User: The target is a bacterial DUF4124 domain-containing protein: MLPGQPRLWLFAALLLASQVQAGTVYKCIKEDKVVFSQLPCPQAFKQHKIEYQYGVTTETAEGERVDPLQSLLENDSLPEDKLLQRLEAEVYRLQQENSYLEILRASELQKQERQRYWQKLEREDPAFVKQRGKINAHFDELKRVNDDKIAKLQQHRQLLQQKTEAQP

The starting design is an 88-residue minibinder: GPPIELVIDRSQLKGITDPAERLRAEGEILRRQVRAILREAAAAGEVGPDGAEEFDEELEEIYAAILERPSNRLLDRLAFLAAAIRAQ

Predicted starting complex, target first:
Amino acid sequence: MLPGQPRLWLFAALLLASQVQAGTVYKCIKEDKVVFSQLPCPQAFKQHKIEYQYGVTTETAEGERVDPLQSLLENDSLPEDKLLQRLEAEVYRLQQENSYLEILRASELQKQERQRYWQKLEREDPAFVKQRGKINAHFDELKRVNDDKIAKLQQHRQLLQQKTEAQP
Amino acid sequence: GPPIELVIDRSQLKGITDPAERLRAEGEILRRQVRAILREAAAAGEVGPDGAEEFDEELEEIYAAILERPSNRLLDRLAFLAAAIRAQ
Repeated sequence: MLPGQPRLWLFAALLLASQVQAGTVYKCIKEDKVVFSQLPCPQAFKQHKIEYQYGVTTETAEGERVDPLQSLLENDSLPEDKLLQRLEAEVYRLQQENSYLEILRASELQKQERQRYWQKLEREDPAFVKQRGKINAHFDELKRVNDDKIAKLQQHRQLLQQKTEAQP
Repeated sequence: GPPIELVIDRSQLKGITDPAERLRAEGEILRRQVRAILREAAAAGEVGPDGAEEFDEELEEIYAAILERPSNRLLDRLAFLAAAIRAQ
């Protein structure tokens, strides 16, 4: 009865399949085609892993590790004034994203508070404390990544401006 | 349900020069495919009538957002809606 039960194998297989299908979608790109699939991309495609949590999609390019900031800064053919414009535009975009993320955080926390209230659970209920912690940790990490990018872009912008001013 | 597969063939969009309009066109392509998935799931009894109505309302809400301010994030949300329908 205990060892070798095939029903335990079936439950283990179901858990593995649900992890792959429930939380992740792959964006597969080749030439003019974009395919969204719950299965990993064929080898001929560039693969982007997309995750969805608390109303936010997050996209990671798994076949390429291209830092957009580094690519922008390594373009030797750009005039300095155009490079400054692109750095400023990227900072602005990241700041807008942070503002949007804070709106989403507040919305998710409000939904959790309404669920607690309707379920008549105490604010100290361990499951709800843990859930709010997970929500905040998720948005803290997203903001931290953006803040780090902003700081690096502003540092590069400042260095470019100092170089321009030193060479009148 | 079976795994999702949504396809955008960008060769159909070569006549559209405005990036925002290209994203809106991609949104329409995905919208039709998600709606087809929903109809298939409802026909198979995998989604009840009330669930089908709720999914269709969410589909149209996401599509309206794409039309107003298109973005890749909103296109990605259409893919996750399809996955949610199939998970029923």

How does it sit?

Expert: Every structure and binding outcome here comes from prediction, not measurement. The binder's first strand pairs with the target's V34 and F36 through backbone hydrogen bonds. Binder L6, L30 and A79 gather around that F36, while the fourth helix lies against target V25, K27, I50, Y52 and T57. Each step changes the binder and is compared with the baseline, the best design so far.

User: What do I8Q and S11Y do?

Expert: I8 makes a backbone bond with target V34, and S11 rests against target D32. The pair is predicted to diminish binding sharply. No reliable pose emerges, so contacts cannot explain the loss.

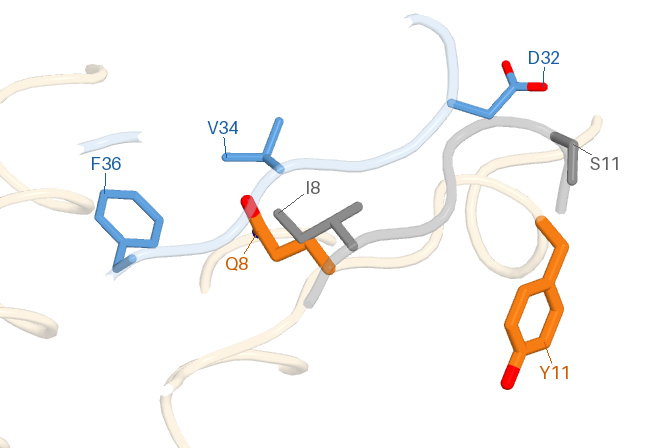
I8Q and S11Y near D32, V34 and F36, with old side chains gray, new ones orange and target residues blue. The close-ups each come from a single predicted structure, whose polar contacts are dashed; the text goes by what most predictions agree on, which may be fewer bonds.

User: And I8R with R10F?

Expert: R10 bonds to target D32's backbone and touches D32 and V34, next to I8's strand pairing. Predicted binding again diminishes greatly, with no trustworthy pose. Both failed pairs alter position 8, but either partner could be responsible.

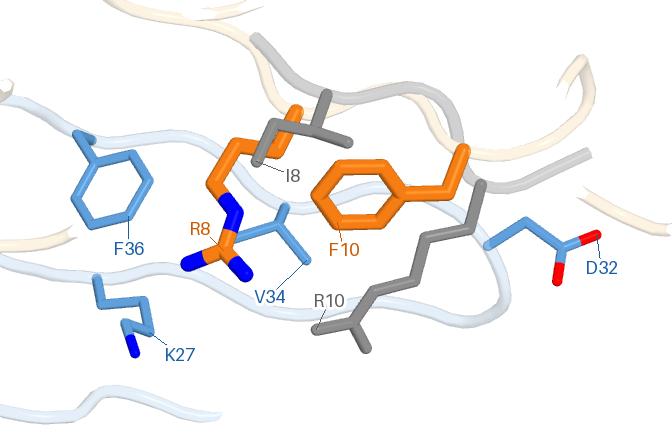
I8R and R10F near target K27, D32, V34 and F36.

User: What about I8L and R10K, at those same contacts?

Expert: Binding is predicted to stay about level. Both backbone bonds survive, and L8 picks up packing on target V34 as K10 gives it up. Similar side chains seem interchangeable here. The starting design remains the baseline.

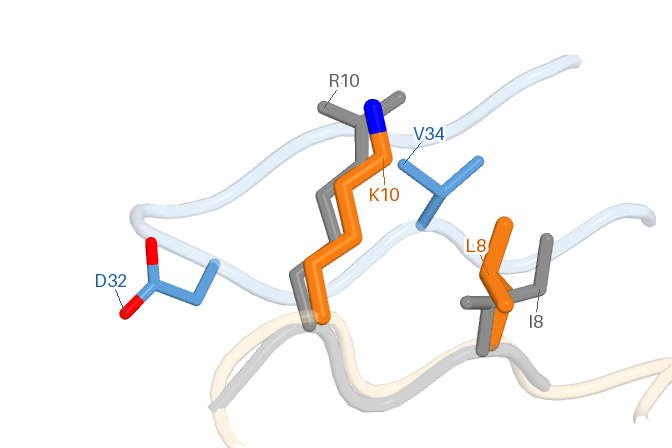
I8L and R10K beside target D32 and V34.

User: How do L6M and R77W fare?

Expert: L6 both bonds to and packs against target F36, while R77 only grazes target Y52 and T57. These substitutions are predicted to diminish binding. W77 reaches the target's L8 and T57, but the pose shifts, M6 loses the F36 packing, and binder R73 loses its salt bridge to target E97. Those losses may outweigh the gains.

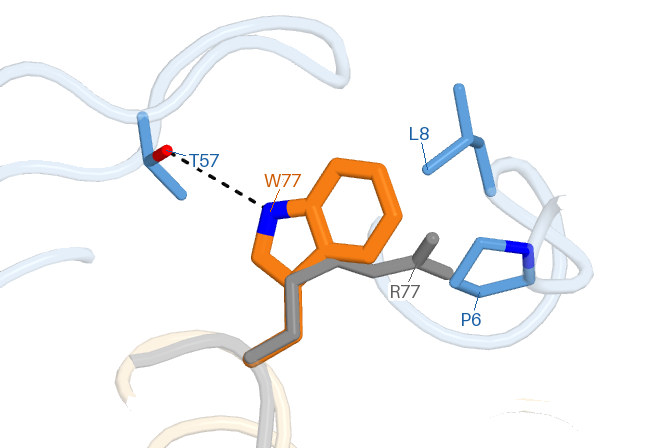
R77W near target P6, L8 and T57.

User: What happens with I4L and D9A?

Expert: I4 lies against target S37 and Q38, hydrogen-bonding to Q38 through the backbone, and D9 merely brushes target D32. Little change in binding is predicted. L4 keeps its Q38 contacts and A9 stays peripheral, which may be why a few lost packing contacts matter little.

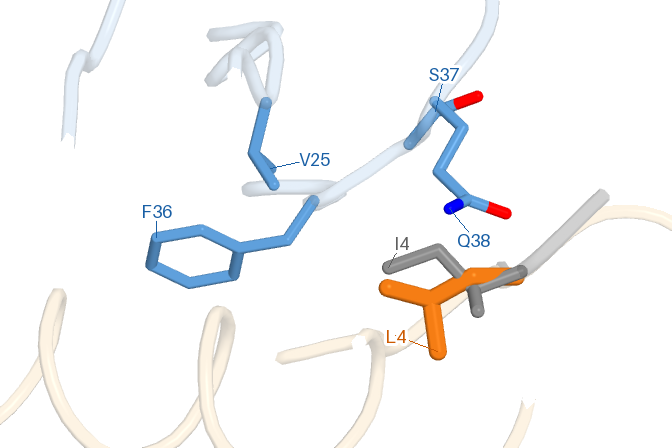
I4L near target V25, F36, S37 and Q38.

User: And D9N with R73K?

Expert: Unlike the peripheral D9, R73 bonds to target T57's backbone and forms the E97 salt bridge. Predicted binding holds roughly steady. The pose moves, N9 remains at the edge and K73 hardly reaches T57, suggesting that arginine's contacts are dispensable.

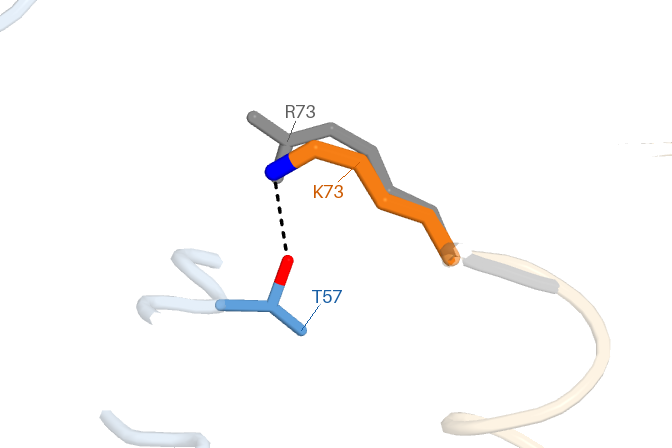
R73K beside target T57.

User: What about L6A and V7A, where the old residues pack against target F36 and V35?

Expert: They are predicted to diminish binding severely. A7 still touches V35, but A6 keeps only its backbone bond, and the binder's N-terminal contacts rearrange. Alanine is probably too small to cover the aromatic ring.

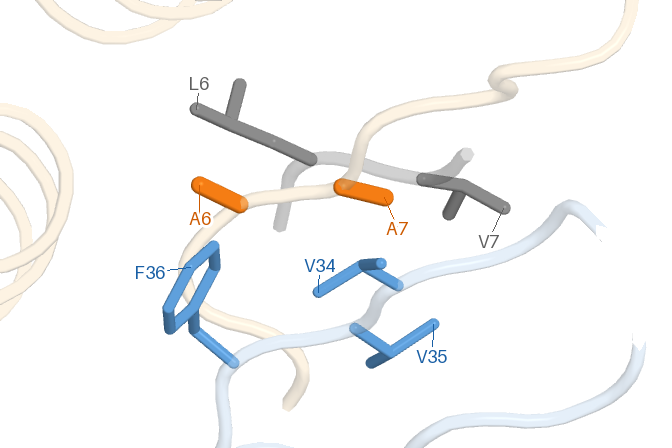
L6A and V7A against target V34, V35 and F36.

User: What do R73N and D76N do?

Expert: R73 holds target T57 and E97. D76 packs against target I50 and T57 and forms a salt bridge with K27, but sits near the like-charged E59. The pair is predicted to boost binding and becomes the baseline. N73 hydrogen-bonds to T57, and N76 to both K27 and E59. A neutral amide can partner either charge, so relieved repulsion is a plausible reason, though the two effects are not separated.

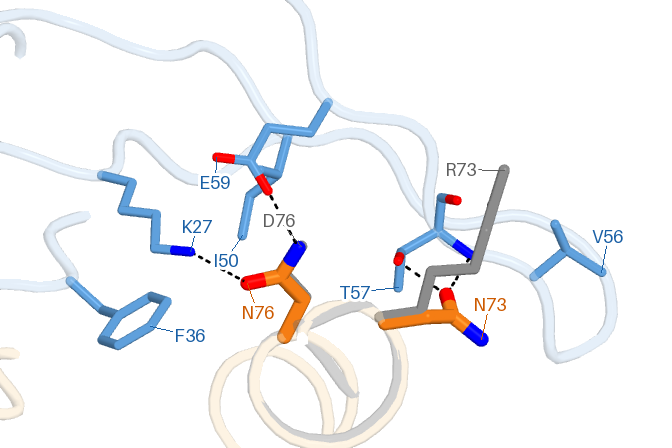
D76N and R73N near target K27, I50, T57 and E59.

User: How about E5F and F80I?

Expert: E5 touches target V35, and F80 spreads across a patch including target G23, V25, I50, Y52 and T57. The prediction is a boost in binding, so both carry forward into a new baseline. In a shifted pose, F5 meets target S37, L39, Y100 and I103, while I80 retains G23, V25, I50 and Y52. The ring's new, largely hydrophobic contact may help, as may the more compact isoleucine.

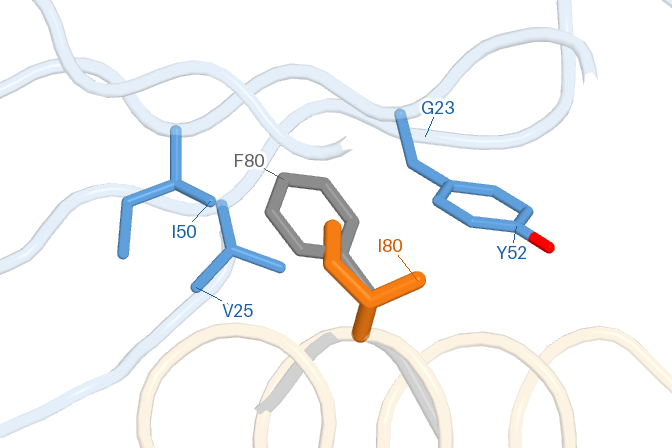
F80I against target G23, V25, I50 and Y52.

User: What comes of I4Q and I8E?

Expert: I4 now lies along target F36, S37 and Q38, and I8 still pairs with V34. Binding is predicted to be essentially unchanged. The pose adjusts, Q4 moves onto target V35, and binder P3 and F5 gain backbone bonds that may compensate. E8 keeps the strand bond, so position 8 evidently need not be hydrophobic.

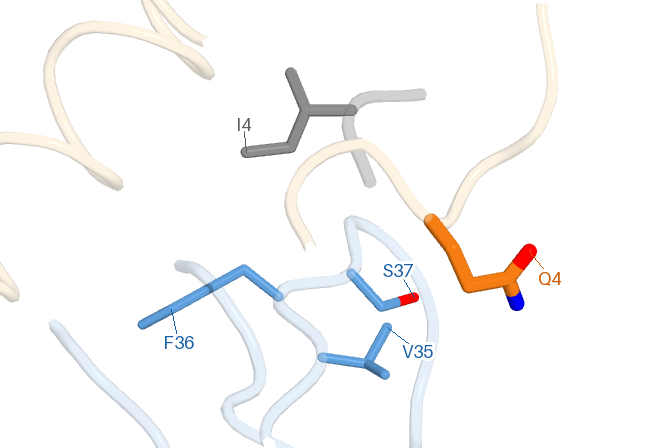
I4Q near target V35, F36 and S37.

User: And L6F with R77E?

Expert: L6 sits on target F36, and in this baseline R77 packs against and hydrogen-bonds to target Y52. Together they are predicted to diminish binding greatly. F6 still contacts F36, but E77 leaves Y52 for the target's R7 and T57, and binder I4 loses several contacts. The larger ring may displace the strand, and losing Y52 could add to the cost.

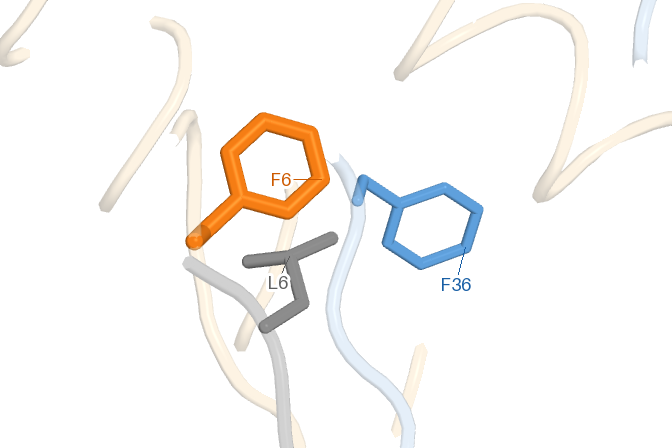
L6F against target F36.

User: What about I4L and I80M?

Expert: I4 has backbone bonds to target S37 and Q38, and I80 covers the patch around target V25. Predicted binding diminishes. L4 loses the Q38 bond and some packing, while M80 touches the same residues as before. Since I4L was tolerated earlier, flexible methionine may fit less snugly, but that was a different baseline.

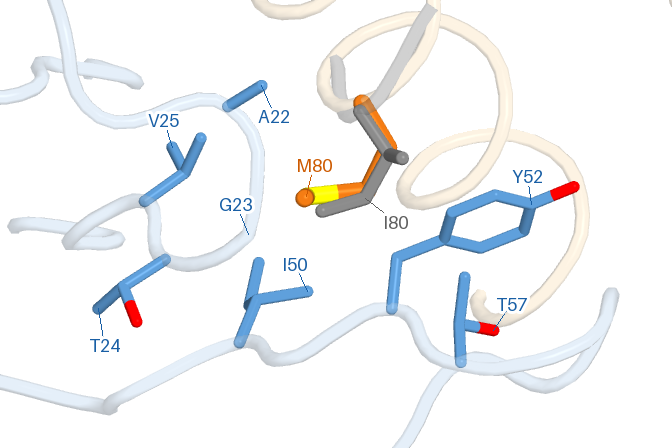
I80M near target G23, V25, I50 and Y52.

User: How do I4M and L6F do, replacing residues that both touch target F36?

Expert: Binding is predicted to diminish steeply. F6 keeps its contacts, but the pose shifts and M4 barely reaches target F36 and S37. Both L6F variants loosen position 4's hold, which casts suspicion on the phenylalanine.

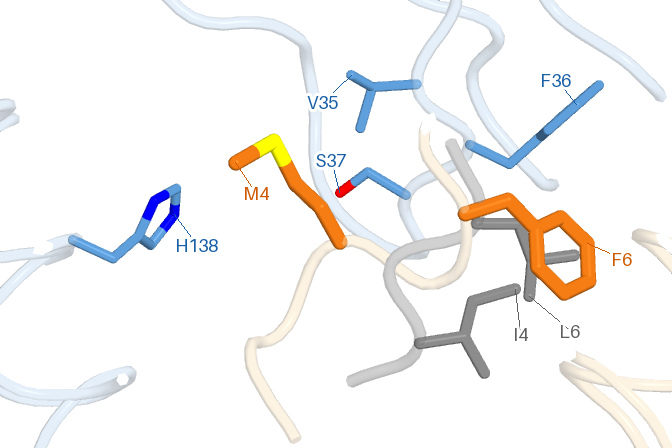
I4M and L6F near target V35, F36 and S37.

User: And L6V with N73D?

Expert: L6 covers target F36, and N73 bonds to target T57's backbone. This step is predicted to diminish binding. V6 still touches F36, but the N-terminal contacts rearrange and D73 all but loses T57. Valine may seat the strand differently, and aspartate lacks asparagine's side-chain hydrogen-bond donor.

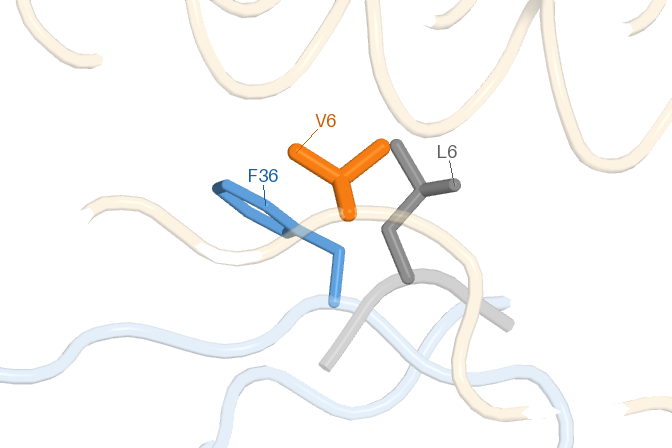
L6V against target F36.

User: What happens with I8F and R77I, where the old residues engage target V34 and Y52?

Expert: Diminished binding is predicted. F8 adds packing on V34, but I77 trades Y52 for T57, and binder N73 loses its T57 bond as the pose moves. Isoleucine cannot replace arginine's hydrogen bond, which may contribute.

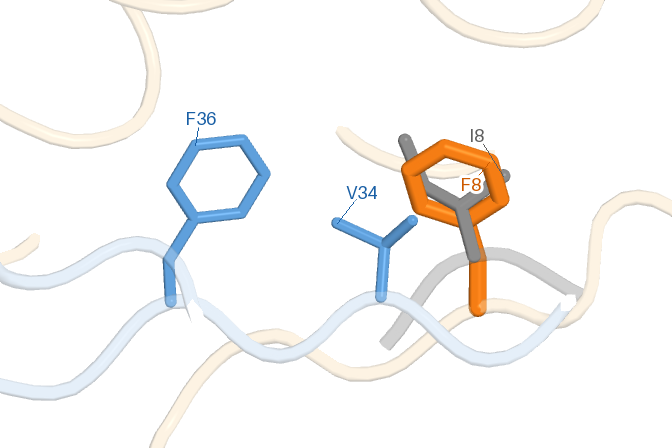
I8F beside target V34 and F36.

User: What about L6W and N73L, at the contacts with target F36 and T57?

Expert: They are predicted to diminish binding by a wide margin. W6 stays on F36, but binder I4 loses its bonds to target S37 and Q38, and L73 scarcely touches T57. Tryptophan's bulk may crowd the strand, while leucine's side chain cannot hydrogen-bond.

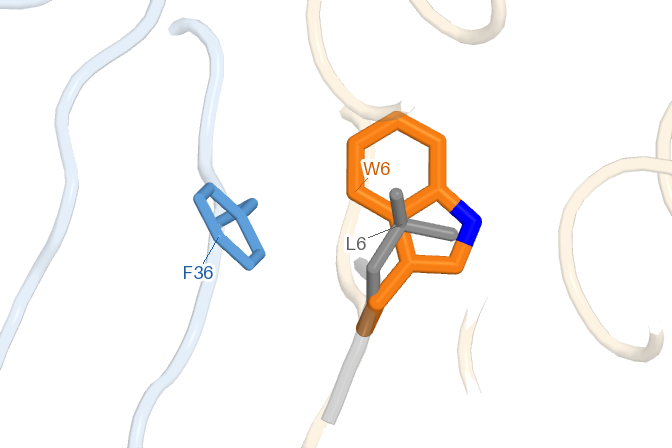
L6W against target F36.

User: Which design is best overall?

Expert: The one carrying E5F, R73N, D76N and F80I, with a confidently modelled interface and a large predicted boost in binding over the start: GPPIFLVIDRSQLKGITDPAERLRAEGEILRRQVRAILREAAAAGEVGPDGAEEFDEELEEIYAAILERPSNNLLNRLAILAAAIRAQ

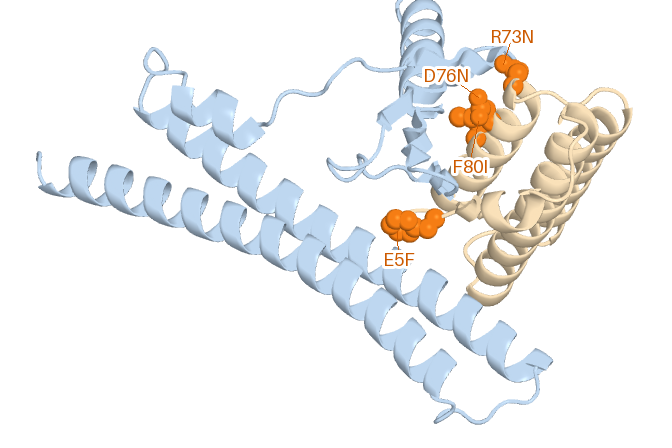
The final complex, target pale blue and binder pale orange, with side chains that differ from the start as orange spheres.

User: What does this target want from a binder?

Expert: The predictions favor a strand paired with target V34 and F36, with leucine at binder position 6 covering F36. Every step replacing that leucine fares worse, whether with something smaller, aromatic or more flexible. Positions 4, 8 and 9 tolerate some variation, and 10 accepts lysine.

They also favor phenylalanine at 5, reaching target L39, Y100 and I103, and a compact, branched hydrophobic residue at 80, over V25, I50 and Y52. Neutral amides suit 73, beside target T57, and 76, between K27 and E59, while arginine at 77 holds Y52. The changes to avoid appear to be replacing L6 or R77 and putting a negative charge beside target E59. Because all substitutions come in pairs, each single-position preference remains an inference.